The starting design is a 72-residue minibinder whose two helices lie against an Rpn family recombination-promoting nuclease/putative transposase from Phascolarctobacterium succinatutens. All structures and binding effects here are computed, not measured.

Target: MQDLATKFANLTIQSDFIFKKVMSRKRICKHLLEELLQIEIADINYLEAEKTLEPEYTSRGIRLDIIVADDKNTHYNLEMQVKNNKNPDTDTYVLPKRSRYYQALLDIDLLQKGQPYDLLPPTFIIFICVFDFFEQGNYVYTLKKRCLENLELELPDEATTMILNTKGTHGDISKDIKSFYDYV

Starting design: MKKKYKKEFMKIIGQLFGLIAKFQKKLEKLQKKLEKGKLTEKDIDKFYDEMEKEHDKLEKKADKVFDKDEKD

In silico complex, binder last:
């Protein structure tokens, strides 16, 4: 017979895994990506399919993101953020360097030793947030590398980070994404 | 997906994400009960049953939209 603390810990793991369960449905994930990016995706494939239904233990804790590749080999890492967590030791928000870490994990998996760098495919790191990380009211924050000396110059590394703000008030999003936001 | 089903679909997906946020708030309340020594096995069972019931209901709504889209 498990004690209550053990039963509660198991329950929190199952609850945190719901996002992964929802997005593991190909039709949900594919259509959300199509609408968010305003593109057509013929198909998606889940990376680590044999392990996507169970929490993965890492040095950083349980990994709850979803990683998919589309028919053009674009890779997407998706994660929901319900709370804007801080590291209590440093008093810094977790999300920025979590994004950098996910990008590093993705790139290491996608480029084998000795392969040329141009084989790195396009990647998106997408956070769906129930809070406004930048507090500017934008529905979407799209982040790419730009030249600080000339902001119209963008480094074409094909790496994009997107922070969705379901609490947003302005910006250019489709009616269907607005509908999605309204019910989150 | 056909345009006439997109709004209903996106509403349901928003509701699924809203459910995730709702249950994370309930877990915070249960964590406080655990810390005070007031958590019961009934609290855990009720949470699990409610979570599965609400999730299943929304998944079935999504299935109906997908079925309409495929048949239409």
């Amino acid at each position: 017979m498990q004690d209550l603390a053990t039963k509660f810990a198991n329950l929190t793991i199952q609850s945190d895994f719901i996002f992964k369960k929802v997005m593991s449905r190909k039709r949900i994930c594919k259509h959300l990506l199509e609408e968010l990016l305003q593109i057509e995706i013929a198909d998606i494939n889940y990376l680590e399919a044999e392990k996507t239904l169970e929490p993965e233990y890492t040095s950083r804790g349980i990994r709850l993101d979803i990683i998919v590749a589309d028919d053009k080999n674009t890779h997407y890492n998706l994660e929901m953020q319900v709370k804007n967590n801080k590291n209590p030791d440093t008093d810094t928000y977790v999300l920025p360097k979590r994004s950098r870490y996910y990008q590093a994990l993705l790139d290491i998996d996608l480029l084998q030793k000795g392969q040329p760098y141009d084989l790195l495919p396009p990647t998106f790191i997408i956070f769906i947030c129930v809070f406004d990380f930048f507090e500017q009211g934008n529905y979407v924050y799209t982040l790419k590398k730009r030249c600080l000396e000339n902001l119209e110059l963008e480094l074409p590394d094909e790496a994009t980070t997107m922070i969705l703000n379901t609490k947003g008030t302005h910006g250019d999003i489709s009616k269907d994404i607005k509908s999605f936001y309204d019910y989150v | 997906m056909k345009k006439k089903y997109k709004k209903e679909f996106m509403k349901i997906i928003g509701q699924l994400f809203g459910l995730i946020a709702k249950f994370q708030k309930k877990l915070e309340k249960l964590q406080k009960k655990l810390e005070k020594g007031k958590l019961t096995e009934k609290d855990i069972d009720k949470f699990y049953d409610e979570m599965e019931k609400e999730h299943d209901k929304l998944e079935k709504k999504a299935d109906k939209v997908f079925d309409k889209d495929e048949k239409d």

The binder's first helix sets M10, I13, F17 and I20 against a largely hydrophobic surface that includes target F19, I28, M80 and F180. Its second helix runs past target L11 and offers acidic side chains to target R25 and R27. Each trial alters the incumbent, the best design so far.

Trial 1. Binder F66 rests against target R27 and I28, and E70 forms a salt bridge with that arginine. What does F66M/E70F do?

Prediction: The pair is tolerated. M66 contacts target R27 and makes a backbone hydrogen bond to it, while F70 only grazes it. The salt bridge may be dispensable, or its loss offset.

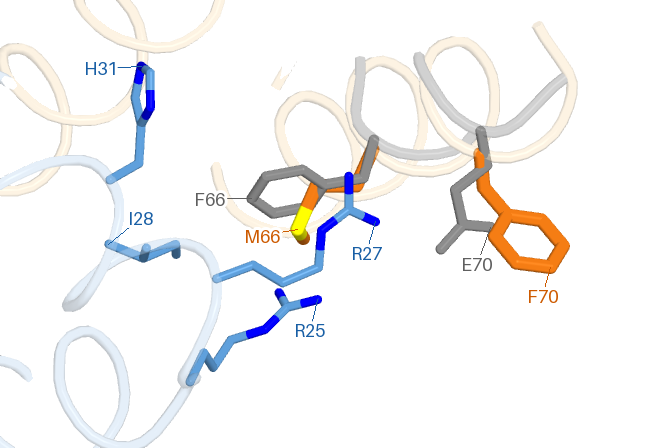
F66M/E70F near target R27 and I28, with old side chains gray, new ones orange and target residues blue. Throughout, dashed lines are the polar contacts of just the one model drawn; only those that persist from model to model count as bonds in the text.

Trial 2. Binder K6 pairs with target E35 and touches D176, while binder L30 meets target F8. How does K6L/L30V fare?

Prediction: Computed binding holds level. L6 retains target D176 and V30 retains target F8, suggesting that the lysine's charge is not essential.

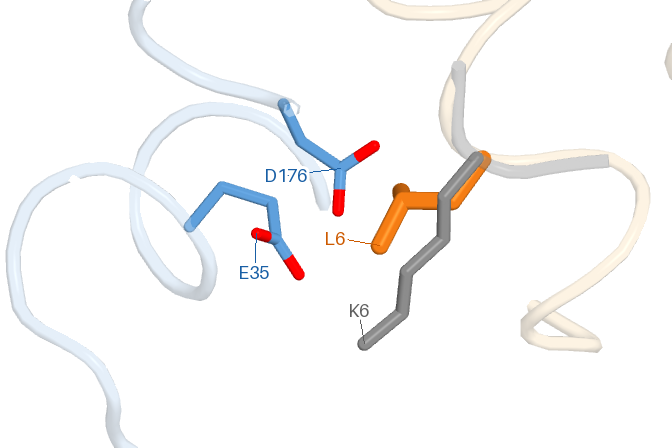
K6L beside target E35 and D176.

Trial 3. Binder E28 and D63 form salt bridges with target K83 and R25, respectively. What follows from E28Q/D63G?

Prediction: Computed binding goes down. Q28 hardly reaches the lysine, and G63 has no lasting target contact. Either lost charge pair could be responsible, and glycine may also loosen the helix.

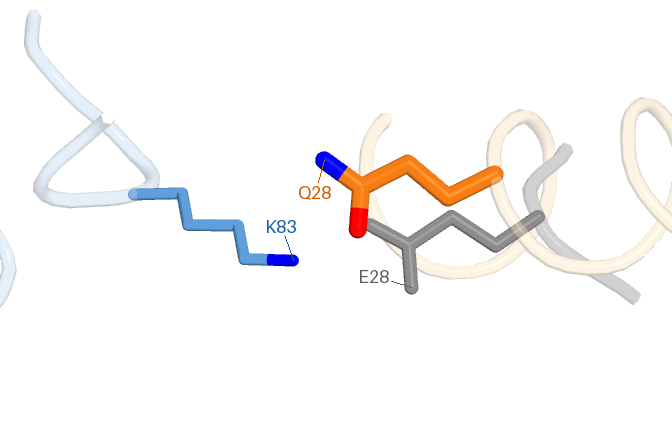
E28Q beside target K83.

Trial 4. Binder G18 just brushes target Y183 and V184, and D63 pairs with target R25. What about G18W/D63L?

Prediction: The variant underperforms in silico. W18 leans on target V184, and L63 touches target R25 without balancing its charge. Losing D63 is common to this trial and the previous one, though the tryptophan's bulk may also matter.

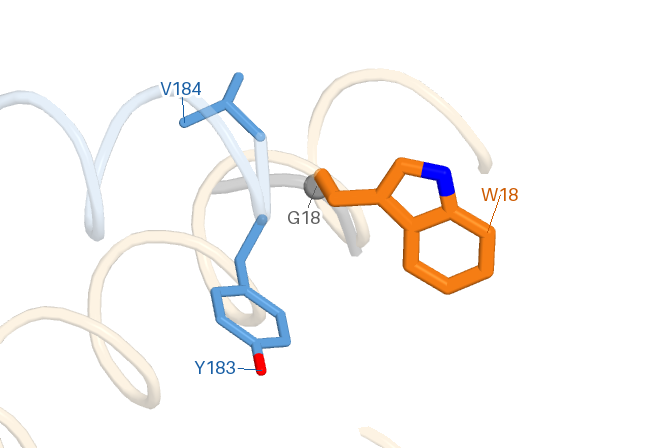
G18W beside target Y183 and V184.

Trial 5. Binder I13 nestles against target I28 and F180, while G18 lies at the edge of target Y183 and V184. How does I13F/G18Q compare?

Prediction: Computed binding falls sharply. F13 additionally reaches target M23 and L32, and Q18 hydrogen-bonds to the backbone of target Y183, but binder F17 loses target M23. Larger residues may crowd the core despite making new contacts.

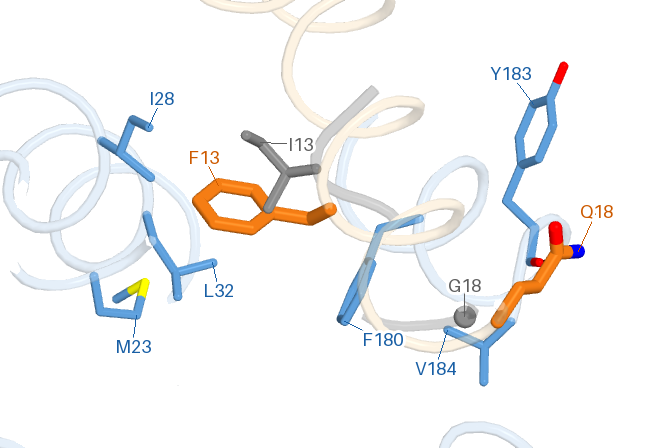
I13F/G18Q among target M23, I28, L32, F180, Y183 and V184.

Trial 6. Binder M10 touches target E35, D176 and F180, and binder K11 lies along target Y183. What does M10H/K11L bring?

Prediction: This pair is predicted to be damaging. L11 keeps the tyrosine contact, and H10 hydrogen-bonds to target E35, S179 and the D176 backbone. However, binder I13 loses target I28 and F17 loses target F19, so polar gains may cost hydrophobic fit.

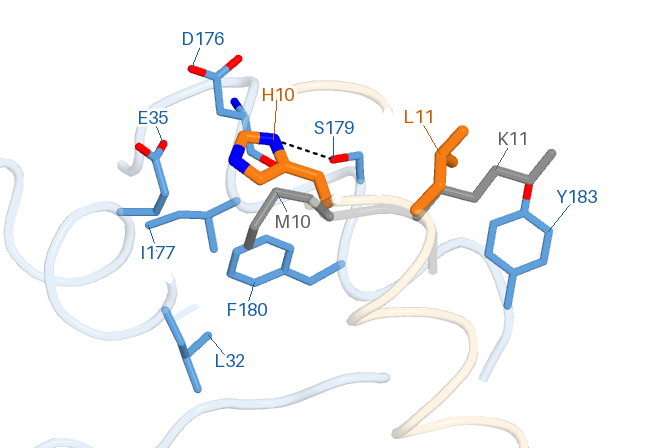
M10H/K11L with target E35, D176, S179, F180 and Y183.

Trial 7. Binder F47 contacts target L11 and S15, and E59 pairs with target R25. Does F47Y/E59D matter?

Prediction: The design performs about as before in silico. Y47 stays on target L11 and hydrogen-bonds to S15, while D59 keeps the salt bridge. Both changes largely preserve the original chemistry.

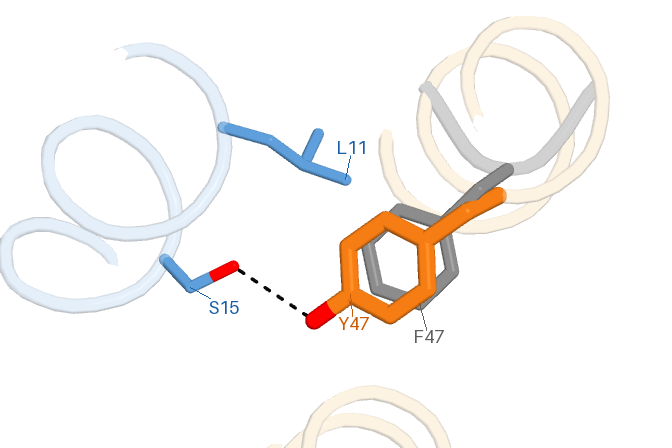
F47Y beside target L11 and S15.

Trial 8. Binder M1 touches target H31, and I13 sits against target I28 and F180. What is the effect of M1Q/I13V?

Prediction: Computed binding drops. Q1 finds no stable partner, while V13 keeps both of the isoleucine's neighbours. The lost terminal contact or a looser fit at position 13 could contribute, but the two are not separated.

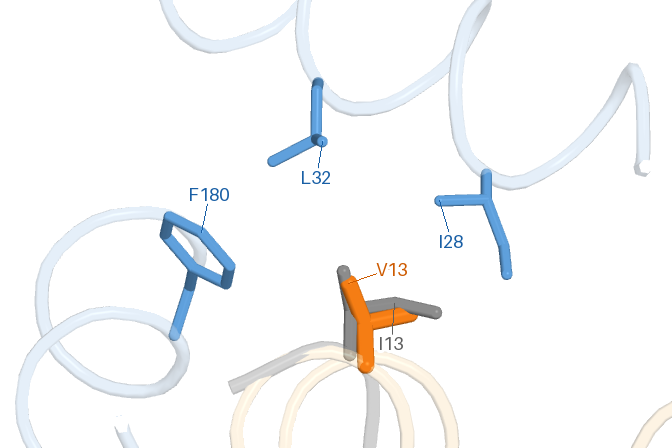
I13V near target I28, L32 and F180.

Trial 9. Binder E59 is salt-bridged to target R25, and F66 lies against target R27 and I28. How does E59L/F66L do?

Prediction: It outperforms in silico and becomes the incumbent, so both changes carry forward. L59 rests on target R25 and L66 on R27. Binder M10 and I13 gain target L32, and D63 gains a salt bridge to target R27. Leucines may suit the arginines' hydrocarbon stems while nearby acids meet their charged tips.

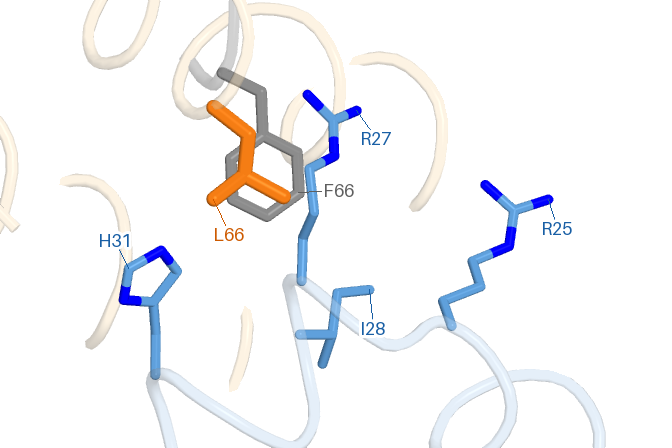
F66L near target R25, R27, I28 and H31.

Trial 10. Binder K6 and E70 pair with target E35 and R27, respectively. What happens with K6H/E70P?

Prediction: The variant underperforms in silico. H6 only skims target E35 and D176, P70 makes no persistent contact, and binder D63 loses its bridge to target R27. Both positions accepted other replacements earlier, so proline's disruption of the helix end, or the combined losses, may be the cause.

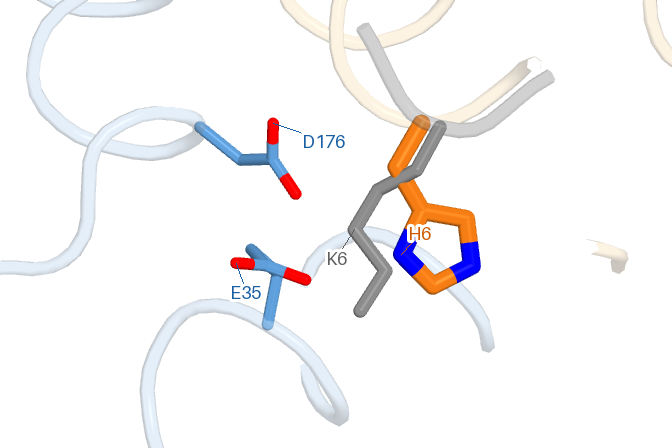
K6H beside target E35 and D176.

Trial 11. Binder I20 touches target I18, F19 and M80, and D67 pairs with target R27. Where does I20H/D67W land?

Prediction: Computed binding is essentially unchanged. H20 keeps target F19 and M80, while W67 has little contact with target R27. A compact ring seems an adequate substitute at position 20.

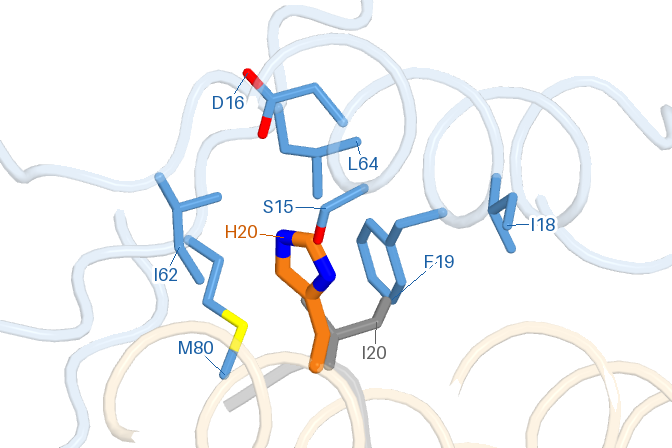
I20H among target I18, F19 and M80.

Trial 12. Binder Q24 contacts target I62 and V82, and F47 contacts target L11. What comes of Q24K/F47H?

Prediction: The pair is predicted to be advantageous, and both changes join the incumbent. K24 keeps target V82 and adds a salt bridge to D16. H47 stays on target L11, and binder D45 now pairs with target K7. The new charge pairs plausibly help, though neither change is tested alone.

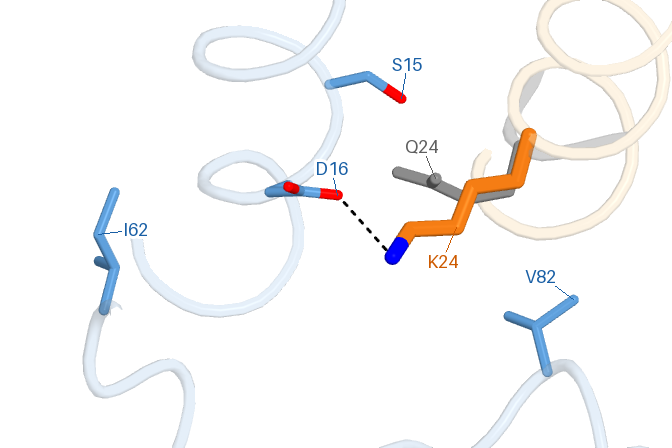
Q24K near target D16, I62 and V82.

Trial 13. Binder I13 now meets target I28, L32 and F180, while A62 scarcely reaches target I28. How does I13N/A62V fare?

Prediction: It matches the incumbent in silico. N13 keeps target L32 and F180 but loses I28, which binder V62 picks up. That handover may explain why a polar residue is accepted in such hydrophobic surroundings.

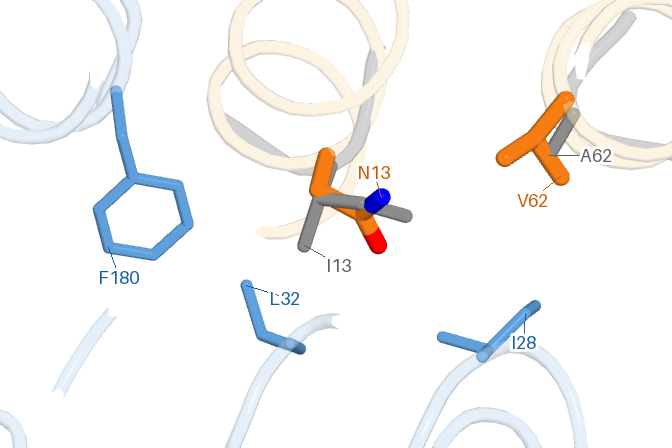
I13N/A62V around target I28, L32 and F180.

Trial 14. Binder K7 has only slight contact with target D176, and A21 sits against target V82. What does K7P/A21V do?

Prediction: The pair is predicted to be severely damaging. P7 remains peripheral, V21 meets target V130 instead of V82, and binder K6 loses target E35 and D176. Proline may distort the first helix, and valine may be too bulky for its site.

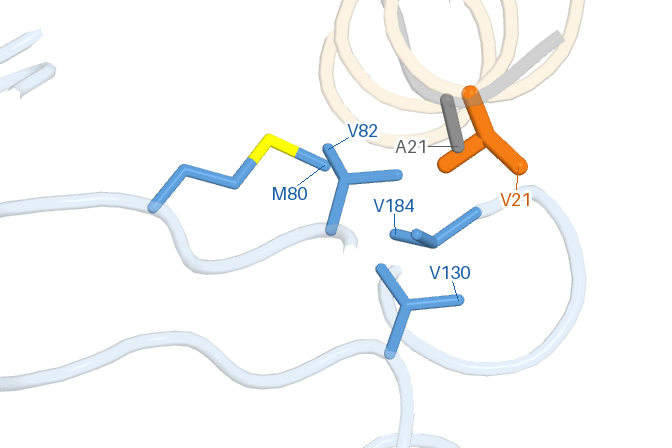
A21V near target V82 and V130.

Trial 15. Binder Y48 touches target L11 and Q14, and L59 touches target V22 and R25. What about Y48H/L59M?

Prediction: Both are tolerated together. H48 retains target L11, while M59 keeps target R25 and trades V22 for I28. Methionine probably serves much as leucine does.

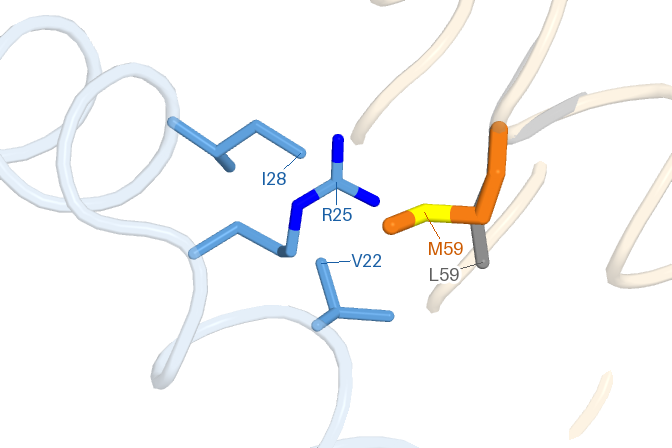
L59M beside target V22, R25 and I28.

Trial 16. Binder I20 lies against target I18, F19 and M80, and I44 against target L4, K7, F8 and L11. What results from I20R/I44S?

Prediction: Computed binding goes down. R20 keeps only target M80, and S44 only target K7. A long charged side chain and a small polar one both seem to leave hydrophobic surface poorly covered.

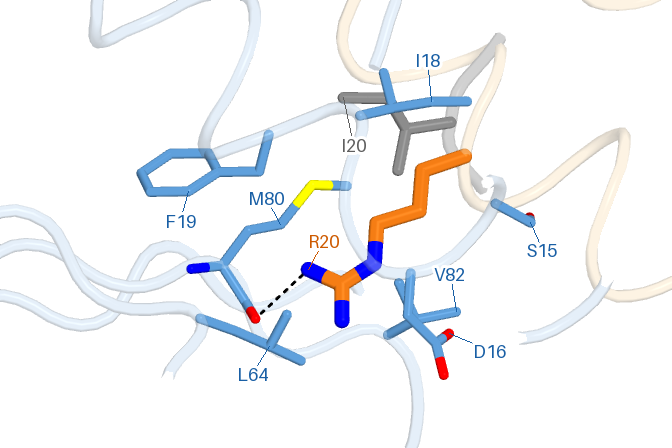
I20R among target I18, F19 and M80.

The best design overall comes from trial 12 and carries Q24K/F47H/E59L/F66L. It outperforms the start in silico, and its interface is predicted with confidence.

Final design: MKKKYKKEFMKIIGQLFGLIAKFKKKLEKLQKKLEKGKLTEKDIDKHYDEMEKEHDKLLKKADKVLDKDEKD

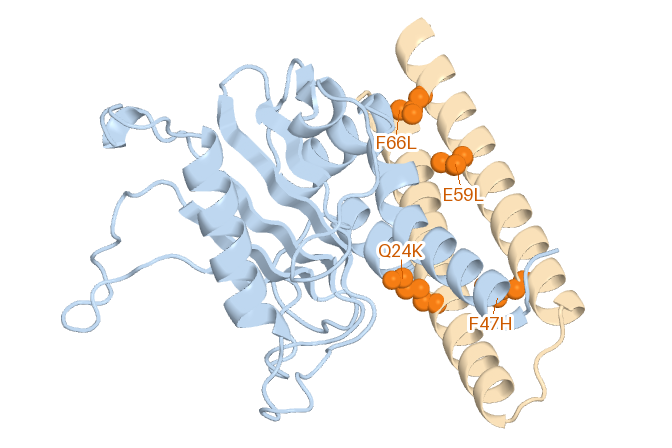
The final complex, with the target pale blue, the binder pale orange and side chains that differ from the start as orange spheres.

The predictions favor a well-fitted hydrophobic core in which binder M10, I13, F17 and I20 cover target F19, M23, I28, L32, M80 and F180. F17 is central to the model, though never varied. Binder L27 and I44 provide nonpolar cover for target F8 and L11. Around these patches, the favored design has lysine at 24 facing target D16, histidine at 47 on target L11, leucines at 59 and 66 along target R25 and R27, and aspartate at 63 pairing with both arginines.

Because every change is tested with a partner, the cautions are provisional. The predictions favor keeping G18 and A21 small and D63 acidic. They argue against proline in the helices, an aromatic at 13, histidine at 10, and arginine at 20 combined with serine at 44. Extra contacts alone do not raise computed binding, particularly when existing core contacts are lost.